# Designing a minibinder against a PIN domain protein

Our target was a PIN domain-containing protein from Verrucomicrobiota.

Target sequence: MRLLDSNVVIYATQPSNAWLRGDMLSQPFAISQATRVEVLGWHRITPEDLRDLETFLEAGILLSITDAIADRAMRLRQEKKMSLGDAFIAATALEFDCELVTRNTDDYKHIAGLRLLNPFDQMPAALS

Starting binder sequence: SVHFSKKDKKEMERLVKKLRKELKKELKKGKNSRQIRVIEKFLDQVELSGGKDKNRIKLMDNVIFRIKKYLPKNKKLKEIVKEAERLLDRLR

Here is the predicted structure of the unmutated complex.
Amino acid sequence: MRLLDSNVVIYATQPSNAWLRGDMLSQPFAISQATRVEVLGWHRITPEDLRDLETFLEAGILLSITDAIADRAMRLRQEKKMSLGDAFIAATALEFDCELVTRNTDDYKHIAGLRLLNPFDQMPAALS
Amino acid sequence: SVHFSKKDKKEMERLVKKLRKELKKELKKGKNSRQIRVIEKFLDQVELSGGKDKNRIKLMDNVIFRIKKYLPKNKKLKEIVKEAERLLDRLR
């Protein structure tokens, strides 16, 4: 199962990335509650963006932050500097055995056991 | 939006309890321990979904998928999965 980071969610709702939205919707995906807060809680969000993002997120599985996820996120941040959001997303992917879908794999590649996918490395040449 | 009836909520709770009992027995065998613990974490998410009945269906679909993948030979889990599939088919 794939877990999407905040940026991948945003990219998937953009008209220029219809191929990405199609790929994400072709398989089961999850999002962290931390991702939902980050994406939908943006102070500059427009009503149109909110509607598009909510519609996309409803197709996925929402995963709540548990004590186990928080404990793991704390340990990840003790090992190397990470933003709070990145630590929660990485901890969630480890706890639920998800592949983390992100454009910024360098931010996570130090984490043992975390599987990473950059969907932009697989952009279809036929659609370009 | 899907809203579970009181009867459907009780049936979901009963199935989750039955799955946990059998998964605990599987853990004692010492095989697939990591994957069984992941399934238990998905079951925890089913119980935490206090307001999103559609999300509970998706979570249970994932639990069923993982049981079939990692514990296909457990006959008791197979029976419980069939009960769960019938419930989910009625709720969709």
């Amino acid at each position: 199962m794939r877990l999407l980071d905040s940026n991948v969610v945003i990219y998937a709702t953009q008209p220029s990335n219809a191929w990405l939205r199609g790929d994400m919707l072709s398989q089961p995906f999850a999002i962290s509650q931390a991702t939902r807060v980050e994406v939908l809680g943006w102070h500059r969000i427009t009503p149109e963006d909110l509607r598009d993002l909510e519609t996309f997120l409803e197709a996925g599985i929402l995963l709540s932050i548990t004590d186990a996820i928080a404990d793991r996120a704390m340990r990840l941040r003790q090992e190397k500097k990470m933003s709070l959001g990145d630590a929660f997303i990485a901890a969630t992917a480890l706890e639920f055995d998800c592949e983390l879908v992100t454009r910024n794999t360098d931010d996570y590649k130090h984490i043992a056991g975390l599987r990473l996918l950059n969907p932009f490395d697989q952009m279809p040449a036929a659609l370009s | 939006s899907v809203h579970f009836s009181k009867k459907d909520k009780k049936e979901m709770e009963r199935l989750v309890k039955k799955l946990r009992k059998e998964l605990k027995k599987e853990l004692k065998k010492g095989k697939n321990s990591r994957q069984i613990r992941v399934i238990e974490k998905f079951l925890d998410q089913v119980e935490l979904s206090g307001g999103k009945d559609k999300n509970r269906i998706k979570l249970m679909d994932n639990v069923i998928f993982r049981i079939k993948k990692y514990l296909p030979k457990n006959k008791k889990l197979k029976e419980i999965v069939k009960e769960a599939e019938r419930l989910l088919d009625r709720l969709r």

Every structure and effect you will meet here was computed, and none was confirmed by experiment.

## 1. Q35D, K41E and K58E

Once Q35D, K41E and K58E were introduced, the binder became far weaker in the prediction. Its Lys41 had formed a salt bridge with target Glu95, and its Lys58 had hydrogen-bonded to the backbone of target Glu58 and Gly60. Its Gln35 had no lasting contact. The mutant could not be placed reliably, but we can infer that new negative charges suited this acidic surface poorly.

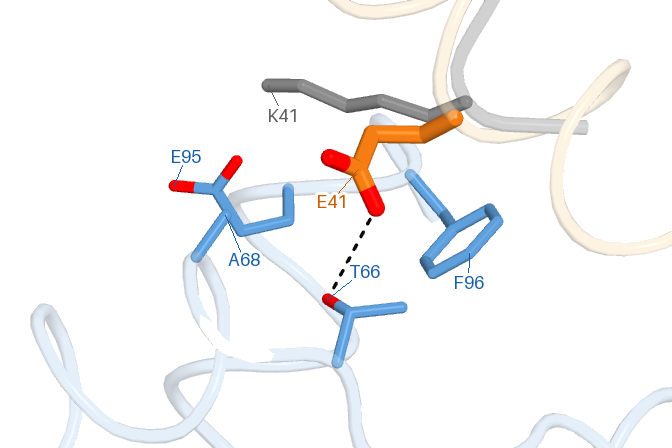
K41E is shown near target Glu95 and Phe96, with the old side chain gray, the new one orange and target residues blue. Throughout, dashed lines are the polar contacts of just the one model drawn; the discussion ignores those that don't recur across predictions.

## 2. V38L, N55L and N62Y

With V38L, N55L and N62Y engineered in, the target was predicted to find the binder an essentially unchanged partner. Binder Leu38 leaned on target Phe96, as valine had. Leu55 gave up a hydrogen bond to the backbone of target Leu62 but lay against both Ile61 and Leu62, while Tyr62 reached target Met1 and Ile61. Binder Lys58 lost part of its hold, so gains and losses may have cancelled. We kept the starting design as the running best.

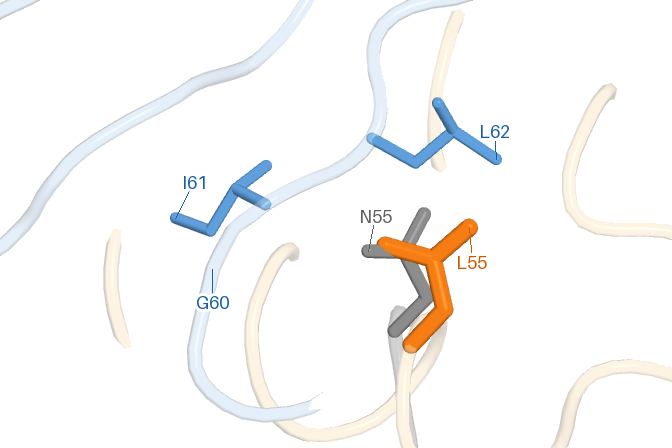
N55L is shown beside target Gly60, Ile61 and Leu62.

## 3. K41Y, L48I and Y70M

Next came K41Y, L48I and Y70M, and predicted binding worsened. Binder Tyr41 still lay against target Glu95 and Phe96, but offered Glu95 a neutral hydrogen bond in place of the salt bridge. Binder position 48 only grazed the target before and after, and position 70 stayed clear of it, so the missing charge seemed the likeliest cause.

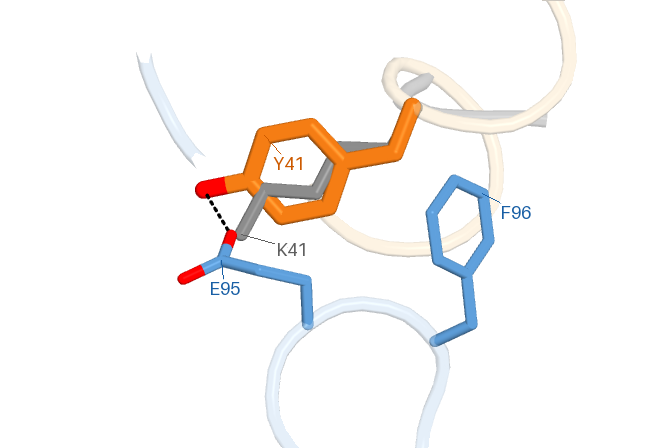
K41Y is shown with target Glu95 and Phe96.

## 4. Q35Y, F42Y and N55G

For Q35Y, F42Y and N55G, the computed verdict was impairment. In the binder's second helix, Tyr42 gained a hydrogen bond to the backbone of target Phe96 but lost phenylalanine's contact with Met1, and Tyr35 found no partner. In the third helix, Gly55 let go of target Leu62 entirely. Glycine also tends to loosen helices, which may have added to the cost.

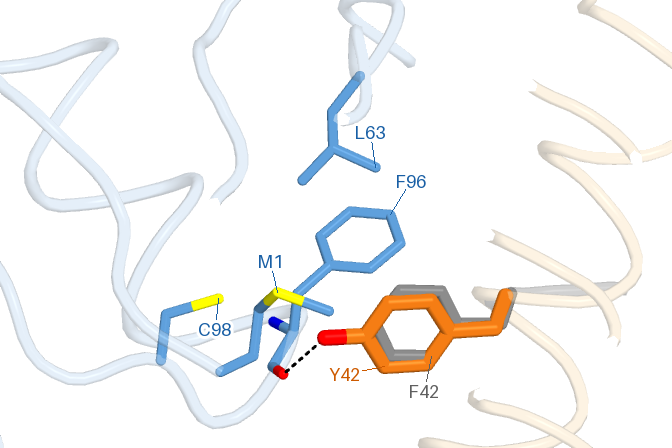
F42Y is shown among target Met1, Leu63, Phe96 and Cys98.

## 5. K41V, Q45E and R66N

Following K41V, Q45E and R66N, the binder was expected to bind much more weakly. Its Val41 touched target Phe96 but no longer Glu95, and its Asn66 lost arginine's hydrogen bond to the Phe96 backbone. Glu45 preserved glutamine's contacts with target Leu63, Ser64 and Phe96, and added a hydrogen bond to Ser64. Even a new salt bridge from binder Lys54 to target Glu58 did not rescue the mutant, which had probably shed too much positive charge.

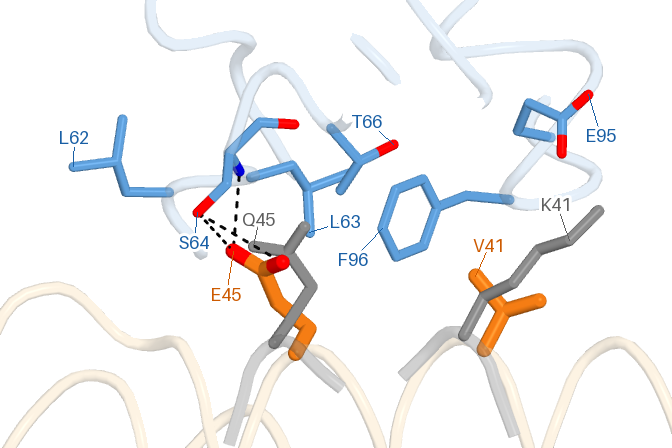
Q45E and K41V are shown with target Leu63, Ser64, Glu95 and Phe96.

## 6. N55L and K58H

Once N55L and K58H were in place, the modelled binder became weaker. Its Leu55 behaved as in mutant 2, but its His58 merely brushed the target stretch from Glu58 to Ile61, where lysine had bonded to the backbone and rested against Ile61. Since N55L had been tolerated in other company, suspicion fell on histidine, which is shorter than lysine and mostly uncharged.

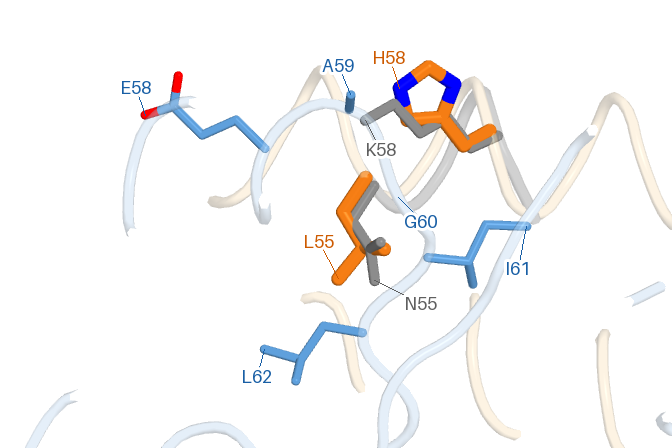
K58H and N55L are shown along target Glu58 through Leu62.

## 7. Q35F, K41E and K58Q

Given Q35F, K41E and K58Q, the target was predicted to find the binder a far looser partner. Here we could see binder Glu41 close to target Glu95, with like charges facing each other where the salt bridge had been. Binder Gln58 kept the contact with target Ile61 but lost the backbone hydrogen bonds, and Phe35 engaged nothing. Removing the lysines probably mattered most.

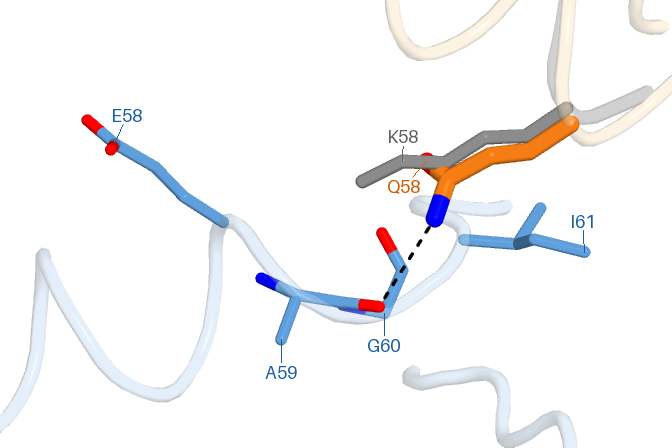
K58Q is shown beside target Glu58, Ala59, Gly60 and Ile61.

## 8. K41E, F42Y and R66L

We then tried K41E, F42Y and R66L, and computed binding worsened sharply. No dependable arrangement of the complex emerged. All of these binder positions had met target Phe96, and we can suppose that reversing the charge at 41 and removing the hydrogen-bond donor at 66 undermined that patch.

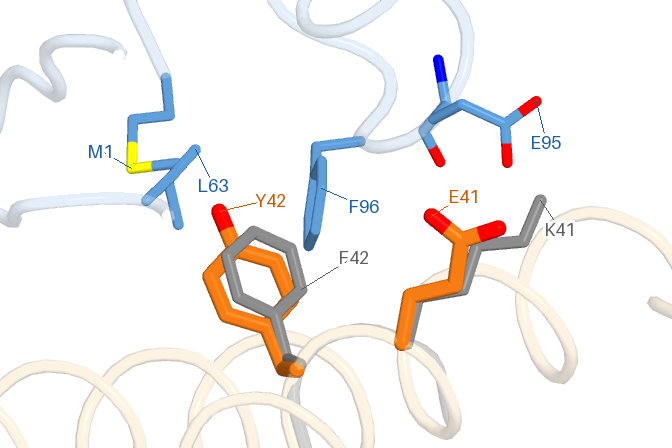
F42Y and K41E are shown near target Met1, Leu63, Glu95 and Phe96, with the mutant laid onto the earlier design's pose.

## 9. Q45I, R66F and Y70R

When Q45I, R66F and Y70R were introduced, the predicted verdict was severe impairment. Again the binder's placement was uncertain, leaving us only chemistry to reason from. Its Gln45 and Arg66 had bonded to the backbone of target Ser64 and Phe96, respectively, which isoleucine and phenylalanine side chains cannot do. Its Tyr70 had held no contact to lose.

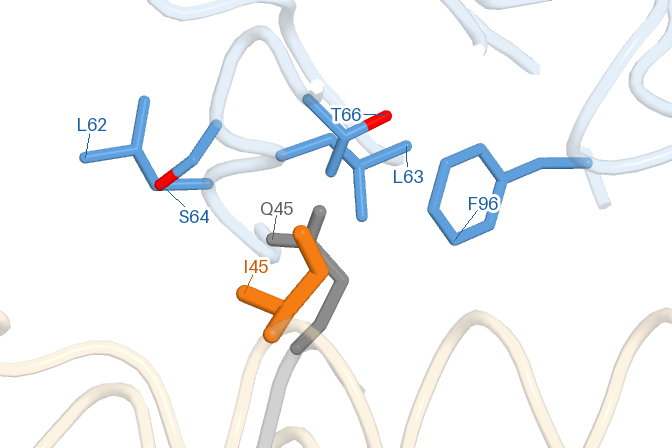
Q45I is shown with target Leu62, Leu63, Ser64, Thr66 and Phe96.

## 10. R34N, Q45Y and L59W

Following R34N, Q45Y and L59W, the binder was predicted to bind far more weakly. Its Arg34 had formed a salt bridge with target Asp97, which neutral asparagine could not replace. Its Gln45 had fitted against target Leu63, Ser64 and Phe96, and its Leu59 against Ile61. Large rings may have crowded those places, though we had no trustworthy structure to check.

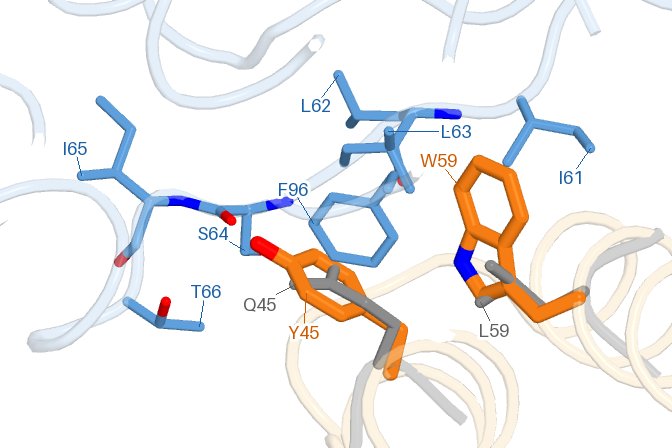
Q45Y and L59W are shown near target Ile61, Leu63, Ser64 and Phe96, with the mutant laid onto the earlier design's pose.

## 11. Q35H, F42Y and Q45Y

Once Q35H, F42Y and Q45Y were introduced, the binder became much weaker by calculation. Its Tyr42 kept the old contacts and bonded to the backbone of target Phe96, while His35 stayed unengaged. Tyr45 retained the hydrogen bond to target Ser64 but fitted less closely against it. Binder Lys52 and Lys54 reached target Glu58, yet binder Asn55 came away from target Leu62, suggesting that the added bulk had shifted the interface.

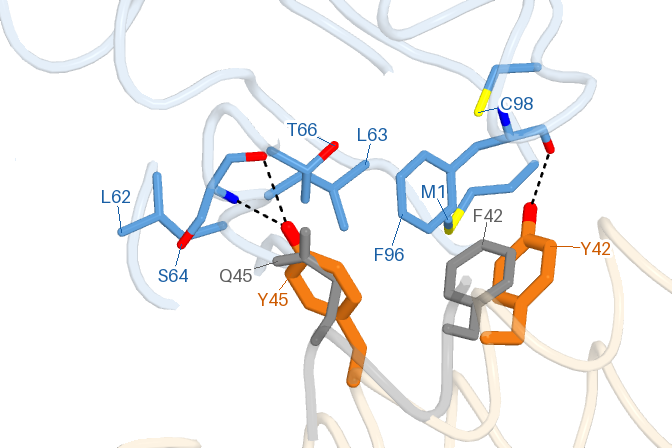
Q45Y and F42Y are shown with target Met1, Leu63, Ser64 and Phe96.

## 12. Q45N, L59Q and N62H

With Q45N, L59Q and N62H built in, the target was expected to find the binder a much looser partner. The shorter binder Asn45 bonded to target Leu62 and Ser64 but no longer reached Phe96. Gln59 put a polar group against the greasy target Ile61, and His62 settled against target Met1. Although other contacts appeared, binder Asn55 again lost target Leu62. Poorer hydrophobic contact was a plausible explanation.

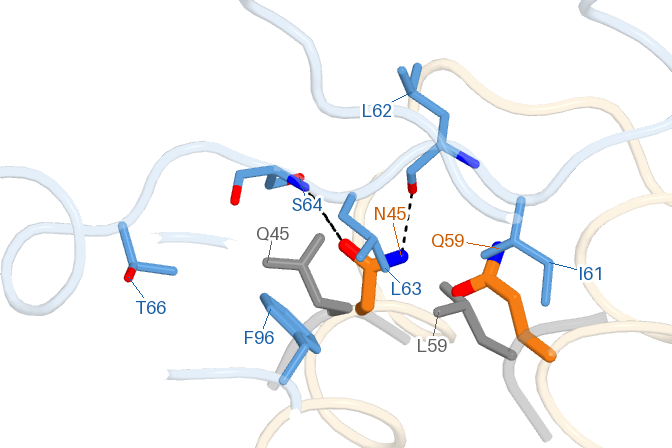
Q45N and L59Q are shown with target Ile61, Leu62, Leu63, Ser64 and Phe96.

## 13. S49Q and K54L

We turned to S49Q and K54L, and predicted binding improved. Neither binder position had held a lasting contact. Afterwards Gln49, in a loop, still had none, and Leu54 only skimmed target Glu58. The changes were indirect: binder Phe42 now reached target Leu63, and binder Lys52 no longer sat near the like-charged target Arg36. Both may have helped, though we could not credit either mutation alone. This mutant became the running best.

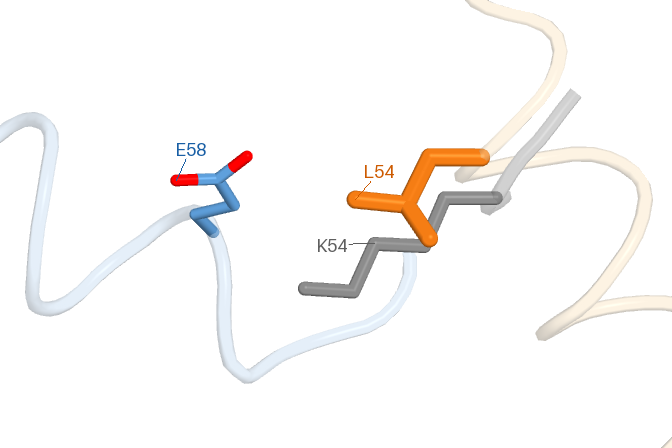
K54L is shown beside target Glu58.

## 14. N55G and R66L

When N55G and R66L were added to the new running best, the computed verdict was impairment. Binder Gly55 again abandoned target Leu62. Binder Arg66 had only lightly touched target Met1 and Phe96 in this background, and leucine lost even that. The binder's Gln49 picked up the Leu62 backbone, but its Gln35 lost a hydrogen bond that the running best made to target Asp97. As in mutant 4, glycine seemed a poor substitute at 55.

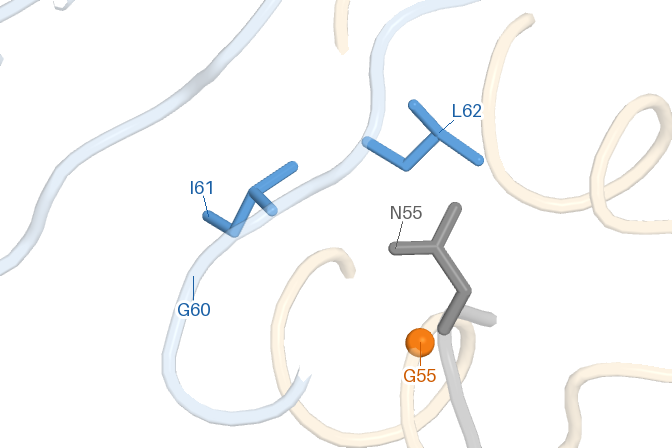
N55G is shown beside target Gly60, Ile61 and Leu62.

## 15. K41R, N62H and E79K

Following K41R, N62H and E79K, the binder was predicted to bind more strongly. Its Arg41 kept the salt bridge and close fit that lysine had provided, and added a hydrogen bond to the backbone of target Glu95. His62 lay against target Met1, whereas asparagine had rested on Ile61, and binder Arg66 bonded to the backbone of target Asp97. Lys79 made no lasting contact but raised the binder's positive charge.

Arginine's broad, charged tip offered an appealing explanation, particularly as N62H had also appeared in the much weaker mutant 12, but no mutant isolated it. We carried all three mutations forward into the running best.

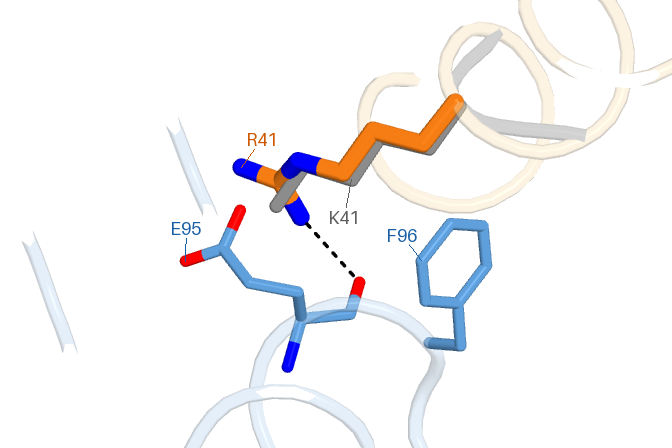
K41R is shown with target Glu95 and Phe96.

## 16. Q45V and L48T

Once Q45V and L48T were introduced, the modelled binder became weaker. Its Val45 still met target Leu63 and Phe96 but lost Ser64, including the backbone hydrogen bond. Its Thr48 bonded to Ser64, which leucine had only grazed, yet this apparently did not make up for the loss of glutamine. The running best stayed as it was.

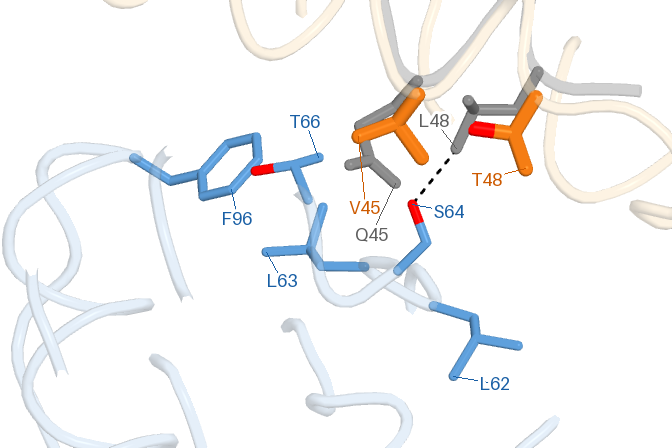
Q45V and L48T are shown with target Leu63, Ser64, Thr66 and Phe96.

## The final design and what the target favors

The best design was mutant 15, carrying K41R, S49Q, K54L, N62H and E79K. Its interface was modelled with confidence, and its predicted binding was far better than at the start.

Final binder sequence: SVHFSKKDKKEMERLVKKLRKELKKELKKGKNSRQIRVIERFLDQVELQGGKDLNRIKLMDHVIFRIKKYLPKNKKLKKIVKEAERLLDRLR

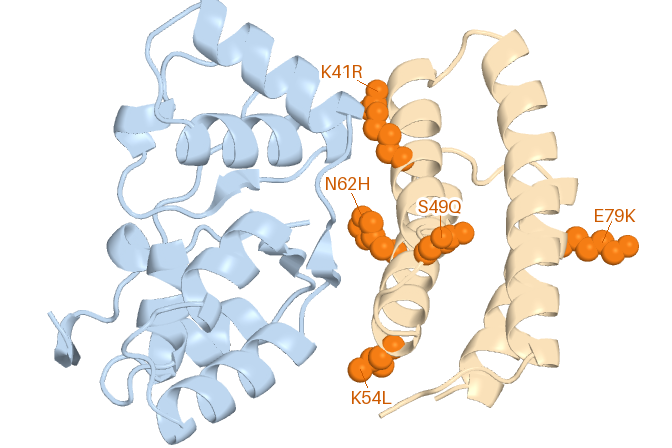
The whole final complex is shown with the target pale blue, the binder pale orange and the side chains that differ from the start as orange spheres.

Because mutations always came in groups, each preference we can draw is an inference. The predictions favored a hydrophobic center, with binder Val38 and Phe42 against target Phe96, Phe42 also meeting Met1 and Leu63, and binder Leu59 against target Ile61. Around it they favored long, positive binder side chains: arginine or lysine at 41 for target Glu95, arginines at 34 and 66 for target Asp97, and Lys58 for the backbone of target Glu58 and Gly60.

They also favored glutamine at binder position 45, which bonded to the backbone of target Ser64 while reaching Leu63 and Phe96. Every mutant that replaced it fared worse. Binder Asn55 held target Leu62, although leucine was tolerated there in one combination, and binder His62 covered target Met1. Binder Gln49 and Leu54 came with a predicted gain despite little direct contact.

On the binder, the predictions argued against acidic or neutral residues at 41, losing the positive side chains at 58 and 66, tyrosine at 42, glycine at 55, and a bulky or polar residue at 59. An extra hydrogen bond was seldom enough when charge pairing or hydrophobic fit was given up elsewhere.